The target is the allene oxide cyclase barrel-like domain-containing protein from Streptomyces.

Target sequence: MSGSLPASDRVLTIRRAESMAYQDDRDELALHEATTGEQIALFDLEEIAVDPDYDEFDDAYVLDSGHVLVTGKLKPQGRTPGICHWLFKAATLQPLGRLRYPVPVSEDVTPLGDGAWLTRHGGQLHHWALG

Starting antibody Fv, VH then VL: VH: EVQLQQSGAELVKPGASVKLSCTSSGFTDTDYFIQWVKQRPEEGLEWIGRIYFSRGVTKYDPKFQGKATITVDTSSNTAYLQLNSLTSEDTALYYCTRLSYDVLNFSIYWGQGTLVTVSA VL: DIQMTQSPASLSASVGETVTITCRASGNNSSWLSWFQQKQGKSPQLLVYSIDNLADGVPSRFSGSGSGTQYSLKINSLQPEDFGTYYCQHSYSGLSTFGGGTKLEIK

A model of the two together, with the target as the first chain:
Amino acid sequence: MSGSLPASDRVLTIRRAESMAYQDDRDELALHEATTGEQIALFDLEEIAVDPDYDEFDDAYVLDSGHVLVTGKLKPQGRTPGICHWLFKAATLQPLGRLRYPVPVSEDVTPLGDGAWLTRHGGQLHHWALG
Amino acid sequence: EVQLQQSGAELVKPGASVKLSCTSSGFTDTDYFIQWVKQRPEEGLEWIGRIYFSRGVTKYDPKFQGKATITVDTSSNTAYLQLNSLTSEDTALYYCTRLSYDVLNFSIYWGQGTLVTVSA
Amino acid sequence: DIQMTQSPASLSASVGETVTITCRASGNNSSWLSWFQQKQGKSPQLLVYSIDNLADGVPSRFSGSGSGTQYSLKINSLQPEDFGTYYCQHSYSGLSTFGGGTKLEIK
Repeated sequence: MSGSLPASDRVLTIRRAESMAYQDDRDELALHEATTGEQIALFDLEEIAVDPDYDEFDDAYVLDSGHVLVTGKLKPQGRTPGICHWLFKAATLQPLGRLRYPVPVSEDVTPLGDGAWLTRHGGQLHHWALG
Repeated sequence: EVQLQQSGAELVKPGASVKLSCTSSGFTDTDYFIQWVKQRPEEGLEWIGRIYFSRGVTKYDPKFQGKATITVDTSSNTAYLQLNSLTSEDTALYYCTRLSYDVLNFSIYWGQGTLVTVSA
Repeated sequence: DIQMTQSPASLSASVGETVTITCRASGNNSSWLSWFQQKQGKSPQLLVYSIDNLADGVPSRFSGSGSGTQYSLKINSLQPEDFGTYYCQHSYSGLSTFGGGTKLEIK
């Protein structure tokens, strides 16, 4: 999955990359300069995986000029799939931490463009903001 | 008040096993890691491993594979470190830490440490 | 398998001075790096997480920086309470390694 930061010359992607040291594919969050293709920042999403052989990170959402939300799945526990949301700094792709919600969430996120976003689960919509 | 309370000091013989405990209180979240850290007298910190408390998924430093086993009892909010085949090299202060990646409440709390002394 | 080299191992400084402590990782990675302070007889306490984020309650005279394989903790205008031992902790794929520590003593 990939996307562009709003009003920006930069491209944000989640990509699969091979590592010779680990002999496997790795999910990476990457930021590139759009006009030159130069890589500005990179984060190895396996750093935040609880079980790197199972956990996967498929989607990234630009929330505003300063923040990116990454969603993923952890190994299911019983009948409930594990859903995780992680916040990153947009400029450097440094992780800020995992978002904890008082209600269930899915990977289905709708960014609103001003740093707010919607989540949904079970027919319910919830509105969130960073501050 | 949030706390990590560790079990009391242990005096044990070489070849024995010991099981240390770390109990969380005053926290409301269940989505966190417990890490165990060794500190020999007058030495630095040495990471042993971690457990994702709610799912029981562990990772260990390779040097502690086979030496250490980390487990949890979610009903009592307690994590355990079992050390096997004790030698004098295992004499150390053992800390548990609680790591929460909550973006609104990022935290690392440390227990008070448990001294394990291995003596013939 | 990541090795962390922390330098210097010991450092003498006066109150009011600015000091920098460094950690170097043996491998290139994008990593979660933290800094801790340990005073004699006490448990370590978090200063900085995720390279440059100050933990709650930590004075603004502390700052973290770095990228790739090299990371630094800077302490501006040392205070008497800043003396103790400092450790970095590097995390990669859920594994962690502490640096060897830096003992900061009053000159």

All structures here are computed models, and whether a mutation helps, harms or leaves binding unchanged is likewise a computed judgment, not a measurement.

## VH F106W

What happens when F106, in CDR-H3 of VH, becomes the larger aromatic W? (Residues are numbered sequentially along each chain.) The mutation is predicted to be beneficial, and the candidate becomes the new parent. F106 has no steady contact with the target, whereas W106 packs against target L96. In VL, W32 also picks up contacts with target E47, I48 and W86. A likely reason is that the larger aromatic side chain buries more nonpolar surface.

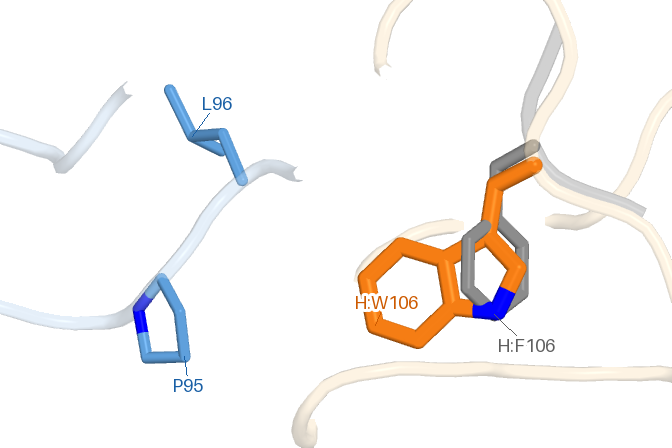
VH F106W beside target P95 and L96, with the old side chain in gray, the new one in orange and the target in blue. Throughout, dashed lines are the polar contacts of just the one model drawn; the text counts only contacts that most of the models share.

## VH D31T + VH Y101W + VL S50N + VL Y92E

Can four mutations be made at once, in CDR-H1, CDR-H3, CDR-L2 and CDR-L3? The candidate is predicted to bind far more weakly, so the parent stays. The model no longer places these residues reliably against the target, so there are no new contacts to read. In the parent, VH D31 forms salt bridges with target R98 and R100, VH Y101 packs on W86, VL S50 hydrogen-bonds around Q94 and P95, and VL Y92 touches R26 and E47. Charge may be part of the problem: T31 cannot pair with the arginines, and E92 brings a negative charge towards E47. The four effects cannot be separated.

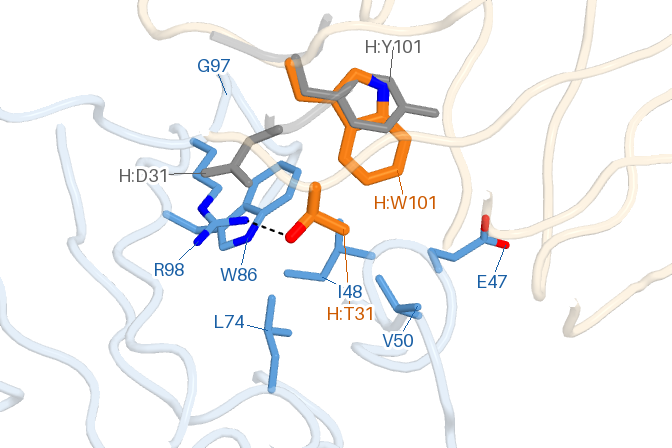
VH Y101W and D31T, with target residues including W86, R98 and V50.

## VH R55Y

What if R55, in CDR-H2 of VH, gives up its positive charge for an aromatic ring? The modelled interaction gets stronger, and this candidate is the parent from here on. R55 packs on target L74, K75 and Q77 and its side chain hydrogen-bonds to the backbone of K75. Y55 gives that up and packs on P76 instead. Nearby, the backbone hydrogen bond from VH S54 to Q77 disappears, while VH D31 now packs on R98. Aromatic rings generally pack well against proline, which may outweigh the lost hydrogen bonds.

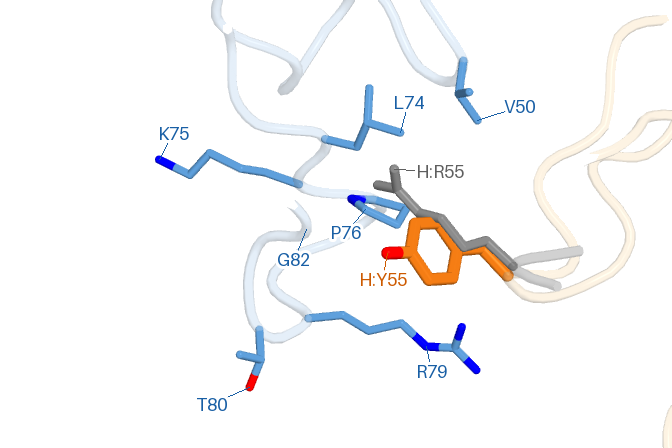
VH R55Y near target L74, K75 and P76.

## VH Y101R

Does Y101, in CDR-H3 of VH, tolerate a long, positively charged side chain? The mutation is predicted to be deleterious, and the parent is kept. Yet R101 does what Y101 did: it packs on target W86 and keeps the backbone-to-backbone hydrogen bond with R98. The losses are at its neighbors, where VH D29 no longer packs on R100 and VH D31 and V103 no longer pack on R98. These may contribute, but the contacts at position 101 itself do not explain the result.

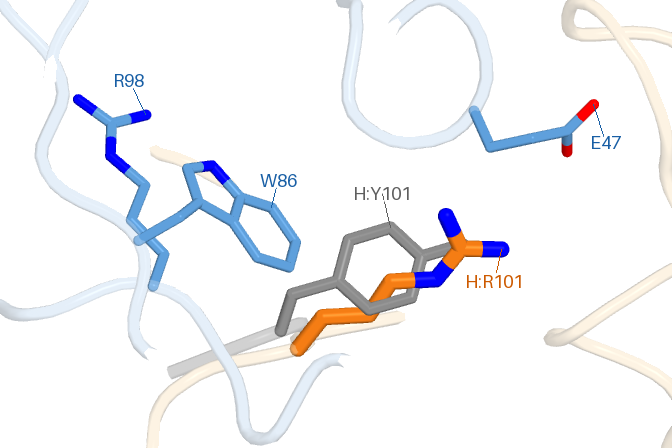
VH Y101R beside target E47, W86 and R98.

## VH R50L

Can R50, in CDR-H2 of VH, be replaced by the uncharged, nonpolar L? The candidate comes out behind in the prediction and is not carried forward. In the parent, the R50 side chain hydrogen-bonds to the backbone of target A49 and V50; L50 has no steady contact. VH D31 also loses its salt bridge with R100, and VH W106 its packing on L96. New contacts appear elsewhere, including VH Y52 on L74 and VH Y55 on G82, but they do not make up the difference. The simplest reading is that L cannot replace the hydrogen bonds of R.

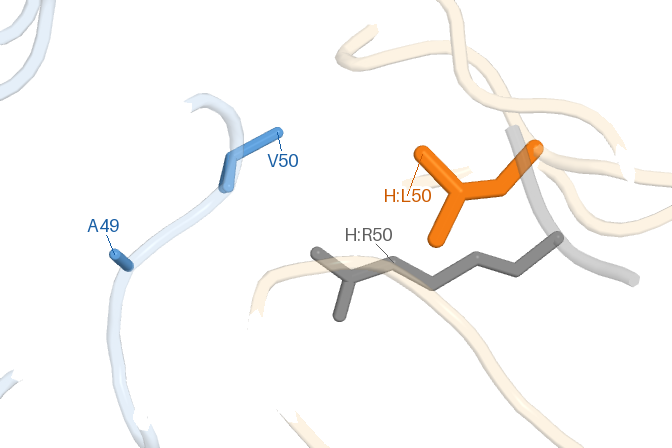
VH R50L beside target A49 and V50.

## VH Y55R + VH V57G + VH Y101R + VH W106F

What do four VH mutations do together, two in CDR-H2 and two in CDR-H3, with positions 55 and 106 returning to their starting residues? This combination is predicted to be strongly damaging, and the parent is unchanged. R55 is not idle: it forms a salt bridge with target D53 and hydrogen-bonds to the backbone of K75. But G57 keeps only a slight contact with P52 where V57 packed on V50, D51 and P76, R101 no longer packs on W86, and F106 loses W106's hold on L96 and G97. Lost nonpolar packing probably outweighs the added polar contacts, though no single mutation can be blamed.

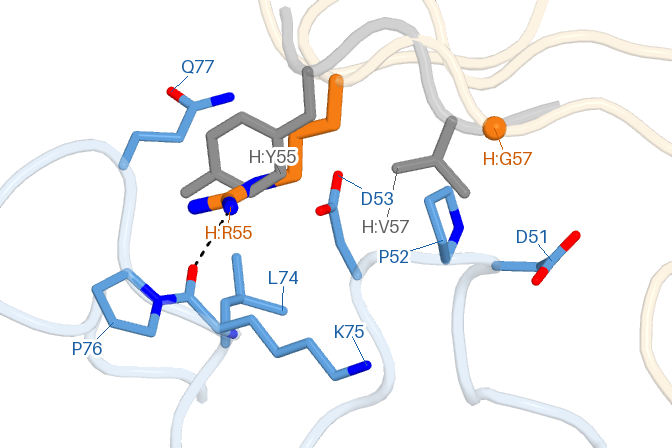
VH Y55R and V57G near target D51, P52, D53 and P76.

## VL S50L

Can S50, in CDR-L2 of VL, become the larger, greasy L? The mutation is predicted to be neutral, so the parent remains. The backbone of residue 50 keeps its hydrogen bond to target Q94. The S side chain's hydrogen bond to the backbone of P95 is lost, and L50 packs on P95 and L96 instead. Meanwhile, VH W106 stops packing on L96 and G97. New nonpolar contact may simply be offset by these losses.

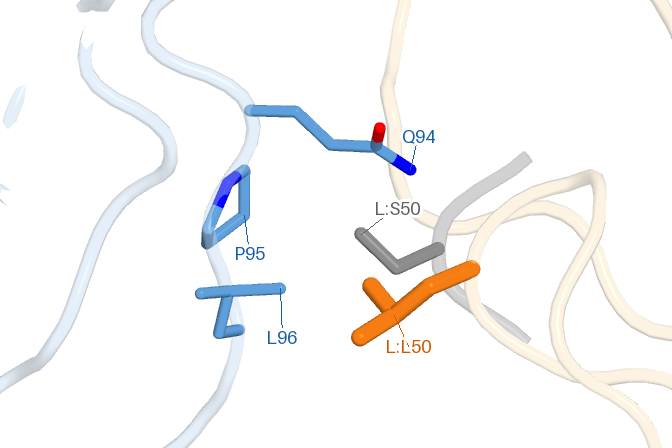
VL S50L beside target Q94, P95 and L96.

## VH K59F

Would an aromatic side chain do better than K59 in CDR-H2 of VH? The modelled interaction gets weaker, and the candidate is set aside. K59 makes only slight contact with target P52, and F59 packs on it more fully, so the local change looks like a gain. Elsewhere, however, VH D31 loses its salt bridge with R100. Losing that charge pairing may cost more than the extra packing gives, but the contacts do not settle it.

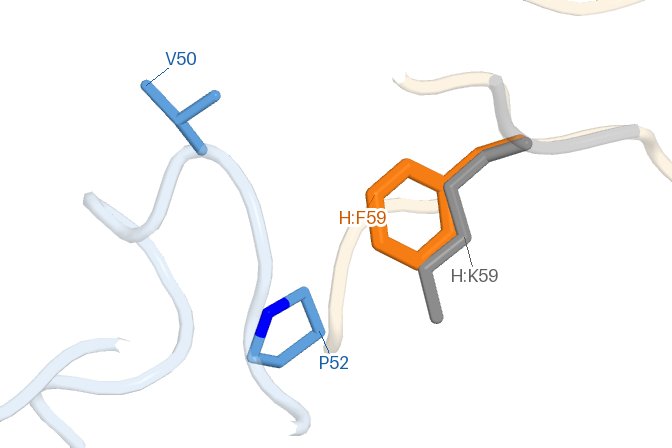
VH K59F beside target V50 and P52.

## VH Y55D + VH V103Y + VL S31K + VL W32K

How does the interface respond to a new acid in CDR-H2, a bulkier residue in CDR-H3 and two lysines in CDR-L1? The candidate is predicted to bind far more weakly, leaving the parent in place. The model gives no dependable placement for the mutated residues. In the parent, VH Y55 packs on target P76, VH V103 sits against L87, L96, G97, R98 and L99, and VL W32 touches F43, E47, I48 and P95; VL S31 has no steady contact. Putting polar or charged groups where nonpolar ones were packing is a plausible cause, but the mutations cannot be told apart.

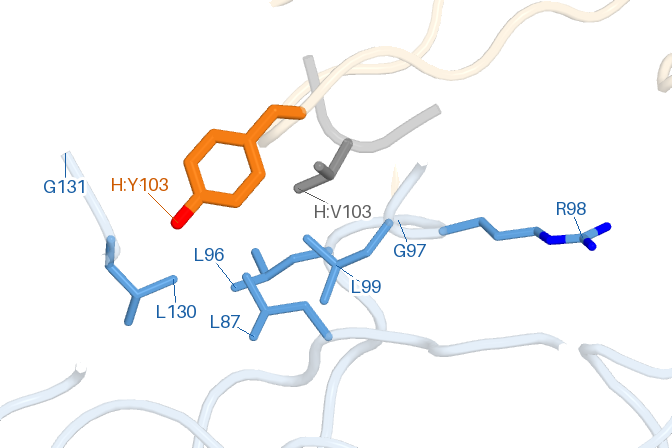
VH V103Y laid onto the parent's pose, near target L87, L96, R98 and L99.

## VH R50P

Is P any better suited than R to position 50, in CDR-H2 of VH? It is predicted to be deleterious, and the parent carries on. P50 has no steady contact, so the side-chain hydrogen bonds to the backbone of target A49 and V50 are gone, as they are with L50. VH D29 also stops packing on R100, VH D31 on R98 and VL Y92 on E47. Again, a nonpolar side chain probably cannot supply the polar contacts that R50 makes.

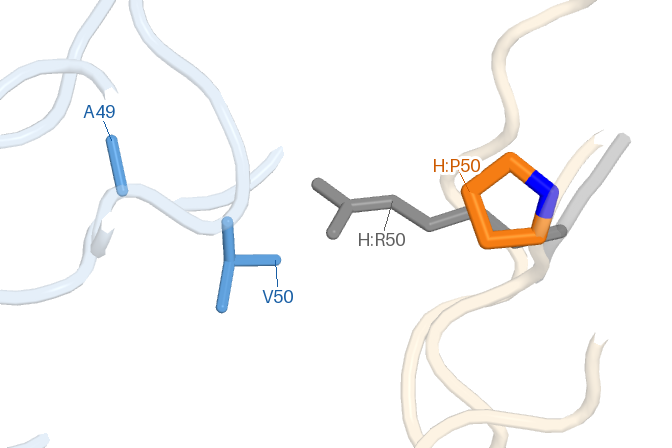
VH R50P beside target A49 and V50.

## VH Y52W + VH Y55L + VH Y101M + VL Y49F

What if four tyrosines, three in VH and one in the VL framework, all lose their hydroxyl groups? The set is predicted to be severely damaging, so the parent holds. Much of the contact pattern survives: W52 still packs on target V50, L55 on P76, and M101 on W86 with its backbone hydrogen bond to R98. What goes is the Y52 hydrogen bond to R98, the packing of VH D31 on R98 and a slight touch of VL Y49 on L96. Lost polar contact may matter, but these changes look too small to explain so large a drop.

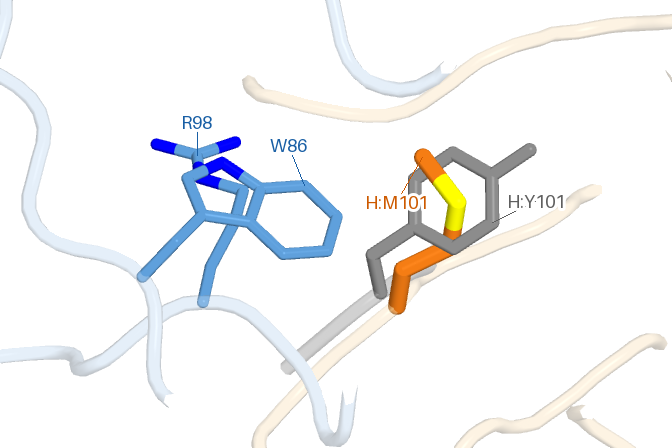
VH Y101M beside target W86 and R98.

## VH S100N + VH Y101R + VH I108T + VL W32I

Does R101 fare differently alongside two other CDR-H3 mutations and a smaller nonpolar residue in CDR-L1? This candidate is predicted to be advantageous and becomes the parent. R101 still packs on target W86 and now also on I48, with a side-chain hydrogen bond to the I48 backbone. VL I32 keeps F43, E47 and P95 but gives up I48. VH W106 gains W86, and VL N53 gains a hydrogen bond to K89, while VH D29 and D31 lose contacts with R100 and R98. Positions 100 and 108 touch nothing before or after. The added polar contact of R101 may help, but Y101R alone is deleterious in the same parent, so the benefit depends on its companions in a way these contacts do not resolve.

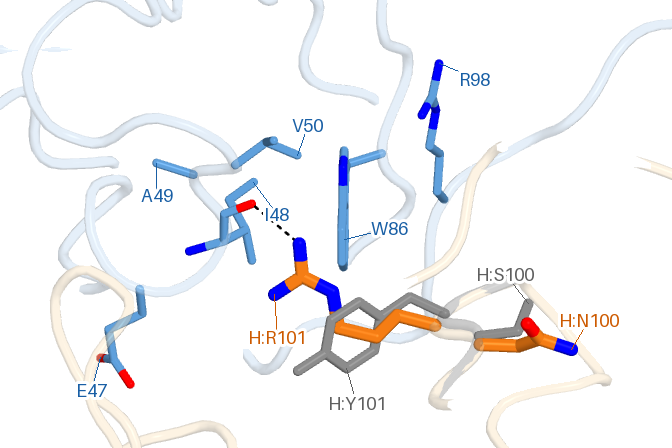
VH Y101R and S100N near target I48, W86 and R98.

## VH L104G

How much does the side chain of L104, in CDR-H3 of VH, matter? Removing it is predicted to be tolerated, with no real change, and the parent stays. Neither L104 nor G104 has steady contact with the target, so there is probably little to lose directly. A few contacts appear elsewhere, such as VL S30 with E47, without a predicted gain.

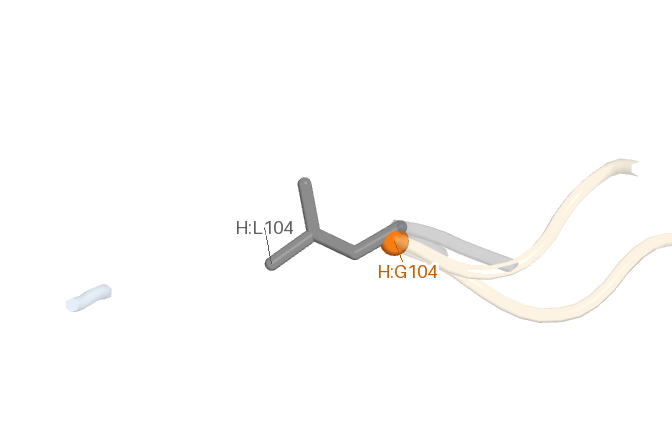
VH L104G, with no target residue close enough to be drawn.

## VH F33I

Can F33, in CDR-H1 of VH, give up its aromatic ring? The candidate comes out level with the parent, which is retained. I33 loses the packing on target V50, and the hydrogen bonds from VH R50 to A49 and V50 and from VH Y52 to R98 go too. In return, VH D31 forms a salt bridge with R98 and packs on R100, and VH V57 packs on V50. The regained charge pairing may balance the losses.

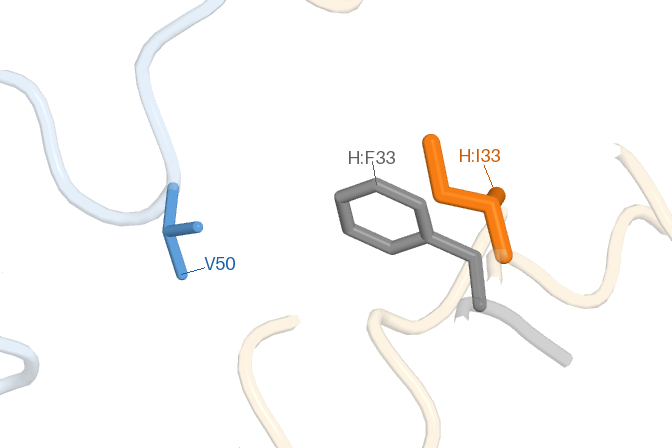
VH F33I beside target V50.

## The best design and what it teaches

The best design carries VH R55Y, S100N, Y101R, F106W and I108T with VL W32I, and is predicted to bind far more tightly than the start.

Final design, VH then VL: VH: EVQLQQSGAELVKPGASVKLSCTSSGFTDTDYFIQWVKQRPEEGLEWIGRIYFSYGVTKYDPKFQGKATITVDTSSNTAYLQLNSLTSEDTALYYCTRLNRDVLNWSTYWGQGTLVTVSA VL: DIQMTQSPASLSASVGETVTITCRASGNNSSILSWFQQKQGKSPQLLVYSIDNLADGVPSRFSGSGSGTQYSLKINSLQPEDFGTYYCQHSYSGLSTFGGGTKLEIK

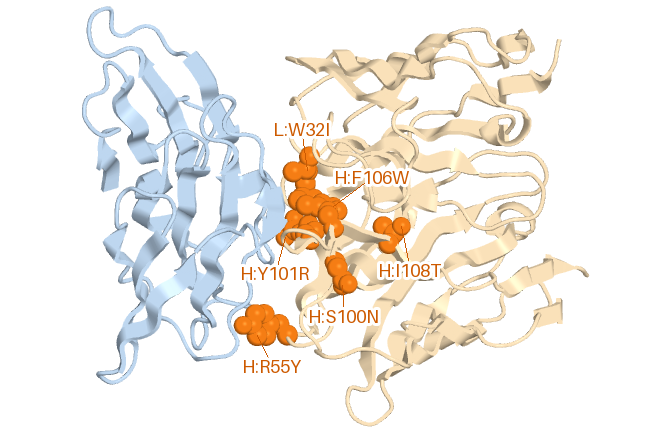
The whole final complex, with the target in pale blue, the binder in pale orange and the changed side chains as orange spheres.

Whether any of these designs really binds is unknown, but the predictions favor a few habits. Meet target R98 and R100 with acids: VH D31 and D102 serve this role in the models, though D31 was replaced only within a group. Put a large aromatic at VH 106, against L96 and its neighbors, and an aromatic at VH 55, against P76. Keep R at VH 50, where both nonpolar replacements do worse, while remembering that F33I loses the same hydrogen bonds without a predicted penalty. Keep K at VH 59 rather than F.

VH V103 sits in a largely nonpolar patch and is best left small and greasy, and VL 32 seems to want a nonpolar side chain, but both lessons lean on combined mutations. VH 101 depends on context: R is unfavorable alone and acceptable in the right company. VL 50 accepts either S or L, and VH 104 has little direct role. Above all, avoid judging a mutation by its new contact alone, because several candidates gain one and still come out behind.